# Shaping a minibinder against a Bacteroidota esterase

The starting design is a 71-residue minibinder that lays its helix across several strands and a loop of its target, an esterase from Bacteroidota. All structures and outcomes here are computed, not measured.

Target sequence: MPRIKVDVAENPIFQTIIPVRITDLNYGNHLGNDSLLSIIHEARVQFLYSLGYSEQNFAGVGLIMADVAIEYKSQGYYADQLKVSIGVKDISRVGFDITYSITKSENGREIIVAKAKTGMVTFDYSLNKVIELPATFLEKLP

Starting binder: GDDDDVDENGVRALSERTVTVRGIPYVVQFVYSEKDKYSLLYRPASETEWDSEDFDDLDDLREALANFNLR

Structure prediction before any mutation:
Amino acid sequence: MPRIKVDVAENPIFQTIIPVRITDLNYGNHLGNDSLLSIIHEARVQFLYSLGYSEQNFAGVGLIMADVAIEYKSQGYYADQLKVSIGVKDISRVGFDITYSITKSENGREIIVAKAKTGMVTFDYSLNKVIELPATFLEKLP
Amino acid sequence: GDDDDVDENGVRALSERTVTVRGIPYVVQFVYSEKDKYSLLYRPASETEWDSEDFDDLDDLREALANFNLR
């Protein structure tokens, strides 16, 4: 019985396709846990870019990943086209969660590969402290 | 839904990370339970005894995790 359950946002606000490469496979010839974290990171970077941000320049401040949780649902294999659907949840004064629904299409049906969440915190590197989430980010959310 | 797929005492492991503090690697876990809410567990990677701190406020937990991640 899995101990981790990830609740992804119902209405994704960004989607991207990331192929599984041969270097993403583990010893058992399927998508490895570390490679899945890398795929999630790529999707997060693309999402931030779509809003005009990066992790180093998030509305003029930093954005750091405080924690990560992954719920594995099915295997990924070489050359799978992974659709990563991103949403935002649990917005608080200094941070928010990014959620990731990772799926692939097989025979016209959508298969859930994994669900993930990364806890994001806004950080001012010049002050070396956690700071309030920029209002301009909140304005870009639906 | 009355199935208890998640836990036996309402405890759910949310994440685990390794961070380095002054050259010493630490294992850090974030745990949620209905009783204690958010708990940050930590130990040096070479040790088995855990220290813990509980938080009622998500922002306080996020600040603590960020401080561990920046080391």

On the binder's helix, Asp59 meets the target loop at Ser92, Arg93 and Val94, while Arg62 forms a salt bridge with target Asp97. Farther along, binder Leu65 rests against target Asp67, and binder Leu70 against target Ile64 and Phe123.

Mutations always refer to the binder. Each design is built from and compared with the reference, the best design so far.

## The helix and the target loop

If we introduce p.Asp4Pro/p.Arg62Trp, should the binder improve?

Prediction: No, expect a decline. Loop residue Asp4 only grazes the target, whereas Arg62 supplies the salt bridge and hydrogen bonds to target Asp90, Ser92 and Gly95. The variant cannot be placed reliably, plausibly because neutral tryptophan cannot sustain that network.

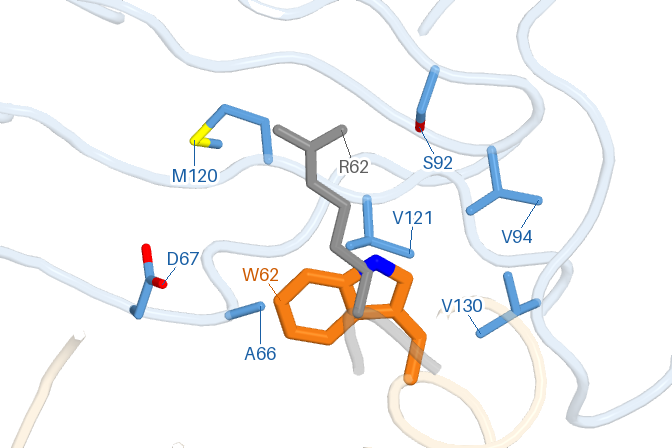
p.Arg62Trp near target Ser92, Val94 and Val121, with the old side chain gray, the new one orange and target residues blue. The close-ups each come from a single predicted structure, whose polar contacts are dashed; the description keeps to bonds found in a majority of the models.

How does p.Asp59Val compare with the reference?

Prediction: It falls short. Asp59 hydrogen-bonds to target Ser92 and the backbone of Arg93 and Val94. Valine's side chain cannot, which may explain the uncertain pose.

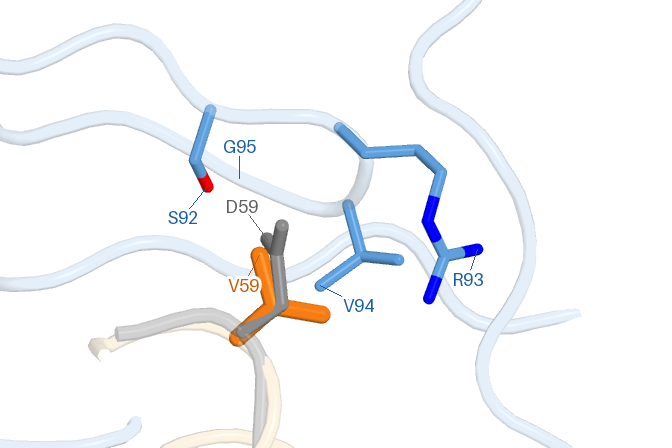
p.Asp59Val laid onto the earlier pose, beside target Ser92, Arg93 and Val94.

## The binder's strands

Would p.Ala13Leu/p.Phe30Gln mature affinity?

Prediction: Yes, modelled affinity rises, and this becomes the reference. Both original residues only skim the target. Leu13 now nestles against target Met1, Pro2 and Ile4, while Gln30 meets target Asp67. Each seems to suit its surroundings, one hydrophobic and one polar, so either could help.

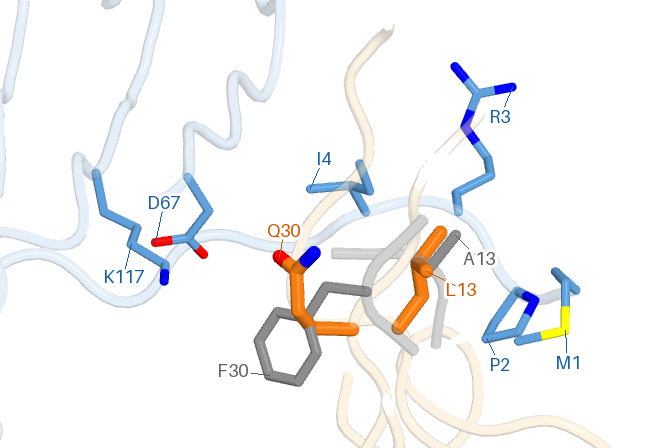
p.Ala13Leu/p.Phe30Gln with target Met1, Pro2, Ile4 and Asp67.

## Charges along the helix

Should we expect p.Asp59Glu/p.Glu63Arg to improve the binder?

Prediction: No, expect a steep decline. No dependable pose emerges. Glutamate may be too long for Asp59's hydrogen bonds, and Arg63 puts a positive charge where Glu63 pairs with target Arg93.

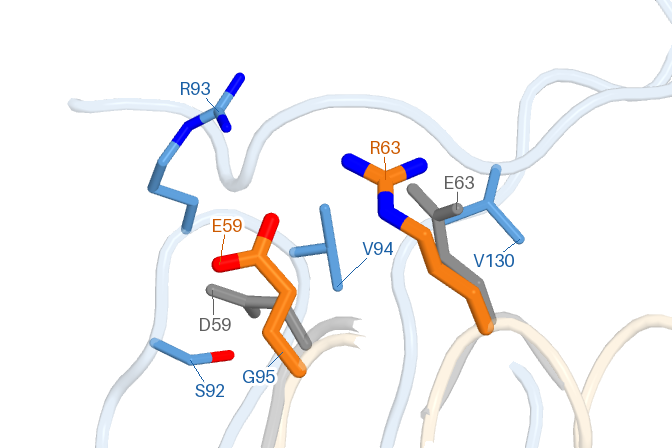
p.Asp59Glu/p.Glu63Arg with target Ser92, Arg93 and Val130.

Where does p.Arg62Asn/p.Ala66Phe stand against the reference?

Prediction: Far below it. Its placement is uncertain. Asparagine cannot replace Arg62's salt bridge, and phenylalanine may crowd the spot where binder Ala66 brushes target Ile64 and Val121.

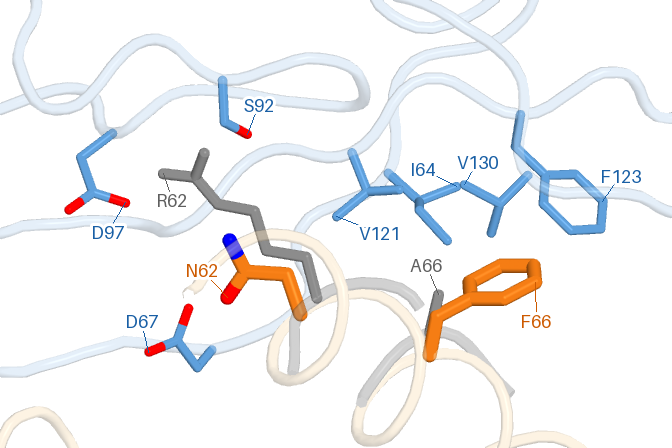
p.Arg62Asn/p.Ala66Phe laid onto the earlier pose, near target Ile64, Asp97 and Val121.

Is p.Arg62Lys an affinity-maturing change?

Prediction: No, computed affinity erodes sharply. Lysine keeps the charge, yet yields no convincing pose. The site probably needs arginine's flat guanidinium group, which donates hydrogen bonds in several directions while pairing with target Asp97.

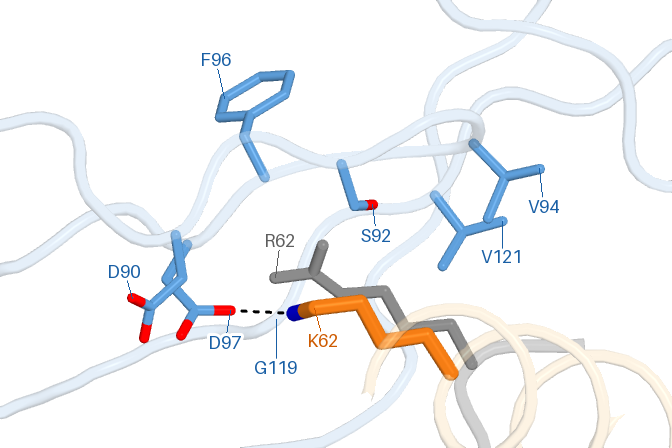
p.Arg62Lys among target Asp90, Ser92, Phe96 and Asp97.

## Around the rim

Would introducing p.Val6Asp/p.Leu13Ala help?

Prediction: No, a decline is expected. Ala13 keeps target Pro2 but loses Met1 and Ile4, and position 6 gives up a faint contact. Elsewhere, binder Asp5 leaves target Lys5 while binder Arg12 pairs with target Asp7. This fits a useful role for Leu13 without isolating it.

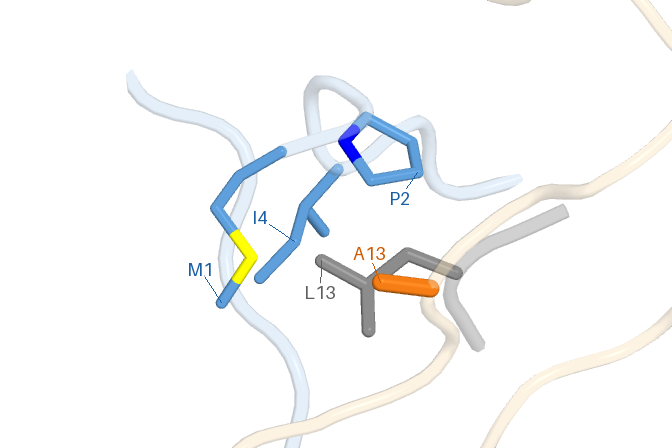
p.Leu13Ala with target Met1, Pro2 and Ile4.

How does p.Asp4Tyr/p.Leu58Asn measure up?

Prediction: It trails the reference. Both original residues touch the target lightly. Tyr4 gains a hydrogen bond to target Asp90, but Asn58 on the helix finds no lasting partner, and binder Asp5 again leaves target Lys5. A new hydrogen bond need not bring a net gain.

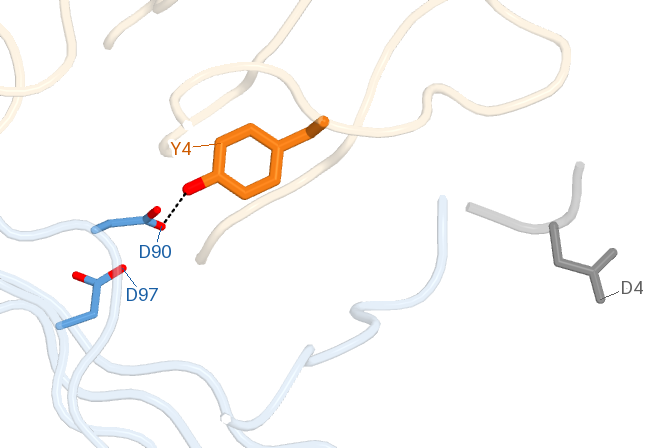
p.Asp4Tyr near target Asp90 and Asp97, with the old binder laid onto the new pose.

Does p.Ser15Phe/p.Leu70Ile mature affinity?

Prediction: No, expected affinity drops. On the first strand, Phe15 extends serine's contact with target Ala69 to Asp67 and Val68, while Ile70 still meets target Phe123. Binder Arg17 loses its hydrogen bond to the backbone of target Ala66, so the added bulk may disturb its neighbors.

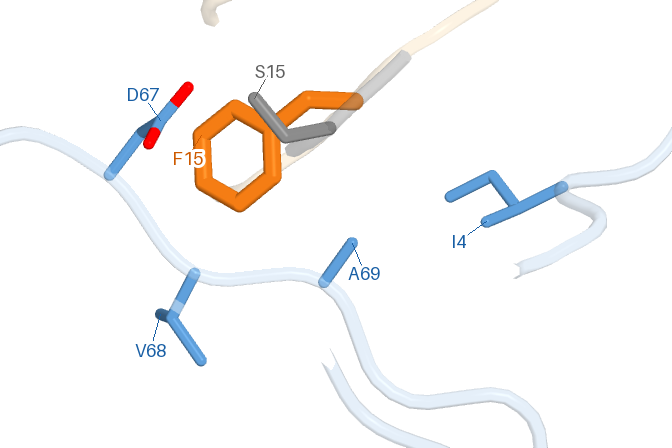
p.Ser15Phe against target Asp67, Val68 and Ala69.

## Along the helix face

If we make p.Leu58Tyr/p.Asn69Leu, should the binder improve?

Prediction: No, expect it to do worse. Tyr58 turns a glancing contact into hydrogen bonds with target Asp97 and Lys117. However, Leu69 merely rests on target Ala66, where asparagine bonds to the backbone, and binder Asp59 loses its packing against target Val94. These losses may outweigh the gains.

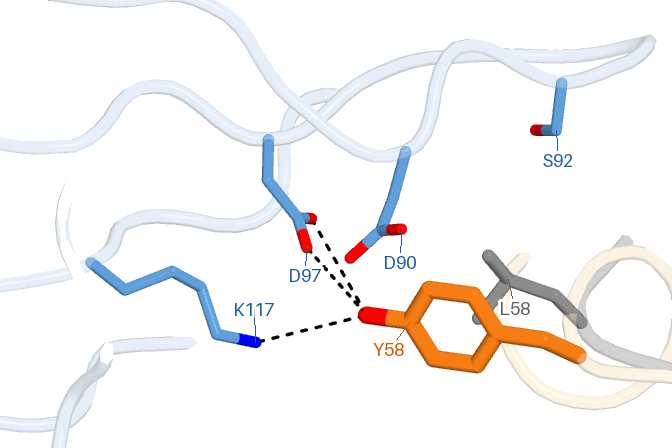
p.Leu58Tyr with target Asp97 and Lys117.

How does p.Val31Arg/p.Glu63Asp compare?

Prediction: It outperforms the reference and replaces it. Asp63 stays against target Val130 but drops the salt bridge to target Arg93. On the second strand, Arg31 has no consistent partner, where valine grazes target Met1. The contacts do not explain the gain.

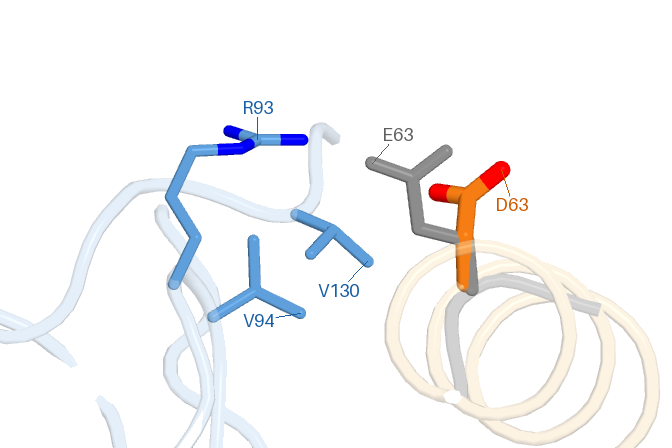
p.Glu63Asp with target Arg93 and Val130.

Would p.Leu65Thr count as affinity-maturing?

Prediction: Yes, modelled affinity improves greatly, making this the reference. Leucine leans on target Asp67, whereas threonine sits against target Ala66. The first strand's contacts change too: binder Ser15 moves to target Asp67, and binder Glu16 forms a backbone-to-backbone hydrogen bond with target Val68. Removing a bulky hydrophobic group beside an acid may let that strand settle.

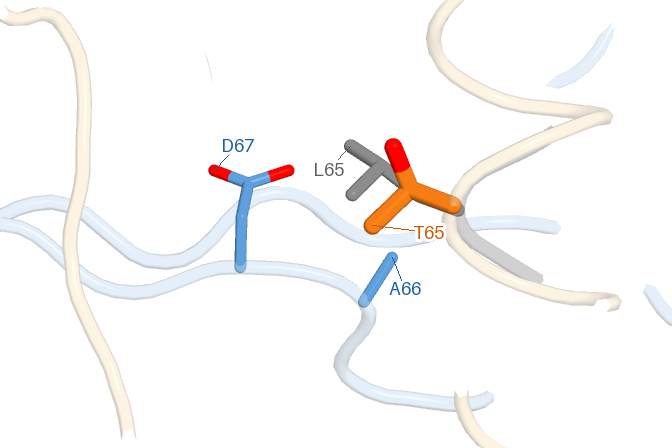
p.Leu65Thr beside target Ala66 and Asp67.

## Loops and outer positions

Should p.Asp5Gln/p.Val11Lys bring an improvement?

Prediction: No, expect no meaningful change, so the reference stays. Gln5 touches target Lys5 as aspartate does, and Lys11 loses only valine's faint contact with target Met1 and Pro2. These loop positions appear tolerant.

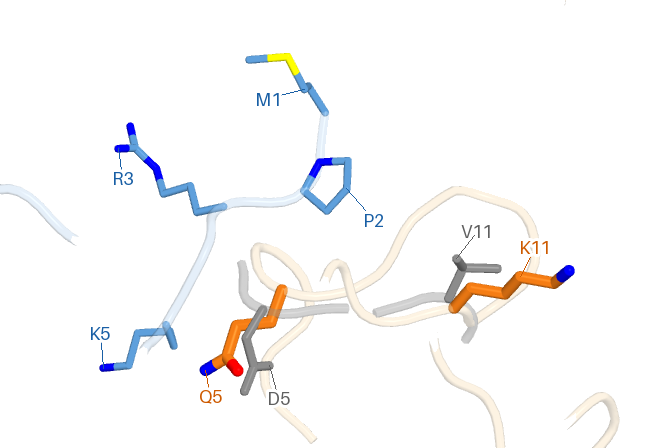
p.Asp5Gln/p.Val11Lys near target Met1, Pro2 and Lys5.

How does p.Asp54Asn/p.Asp63Glu fare?

Prediction: It closely matches the reference and is not kept. Position 54 makes no sustained contact either way, and both acids at 63 lie against target Val130. Side-chain length at 63 seems to matter little here.

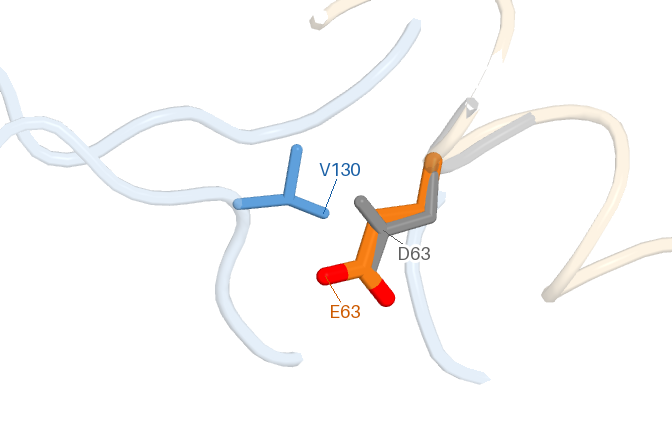
p.Asp63Glu beside target Val130.

## The strands and the helix tip

Would p.Arg17Phe mature affinity?

Prediction: No, computed affinity stays flat, and arginine remains. Arg17 bonds to the backbone of target Met65 and touches target Val68, while phenylalanine lies against target Asp67 instead. The exchange appears neutral.

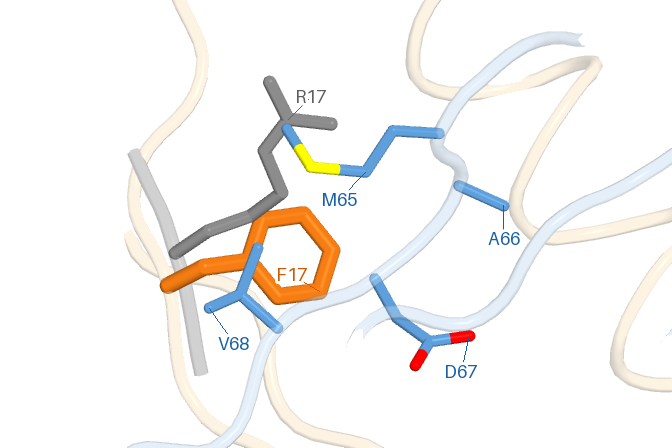
p.Arg17Phe with target Met65, Asp67 and Val68.

If we introduce p.Arg31Tyr/p.Leu70Ile, is improvement likely?

Prediction: No, expect a large decline. Arg31, which touches target Met1 in this reference, gives way to a tyrosine on target Pro2. Ile70 keeps target Phe123 but loses Ile64, and binder Asp59 loses its packing against target Ser92. Isoleucine's branching may fit poorly, though neither design containing it tests it alone.

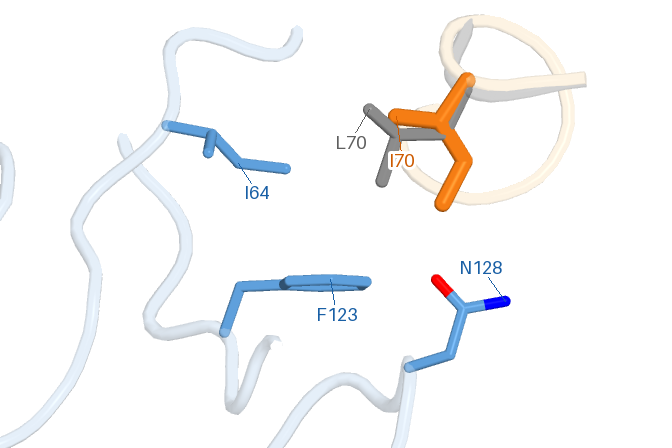
p.Leu70Ile with target Ile64 and Phe123.

Where does p.Arg17Ser stand against the reference?

Prediction: About level, leaving the reference unchanged. Serine gives up the hydrogen bond to target Met65 and only brushes target Asp67 and Val68. Together with the phenylalanine result, this suggests Arg17's contacts contribute little.

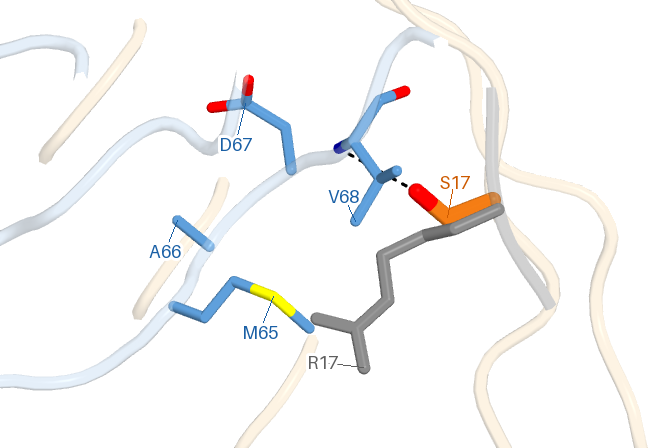
p.Arg17Ser near target Met65, Asp67 and Val68.

## The whole interface

The best design carries p.Ala13Leu/p.Phe30Gln/p.Val31Arg/p.Glu63Asp/p.Leu65Thr and is predicted to be far better than the start.

Final binder: GDDDDVDENGVRLLSERTVTVRGIPYVVQQRYSEKDKYSLLYRPASETEWDSEDFDDLDDLRDATANFNLR

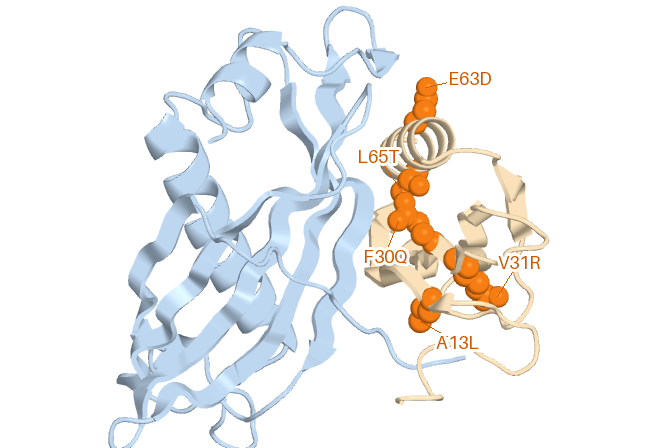
The final complex, with the target pale blue, the binder pale orange and side chains that differ from the start as orange spheres.

The predictions favor two precise polar anchors on the binder: Asp59 for the target loop from Ser92 to Val94, and Arg62 for target Asp97 and the nearby backbone. At binder position 65 they strongly favor small, polar threonine over leucine, apparently letting the first strand pair with target Val68.

Paired mutations give less direct support to leucine at 13 for the target's hydrophobic N-terminus, glutamine at 30 for target Asp67, asparagine at 69 for the backbone of target Ala66, and leucine at 70 for target Ile64 and Phe123. Binder position 63 accepts either acid, while 5, 11 and 17 tolerate the replacements tried.

The predictions argue against replacing either anchor, even with a residue of the same charge. More tentatively, they disfavor a positive charge at binder position 63, isoleucine at 70, and aromatic bulk at 15, 58 or 66.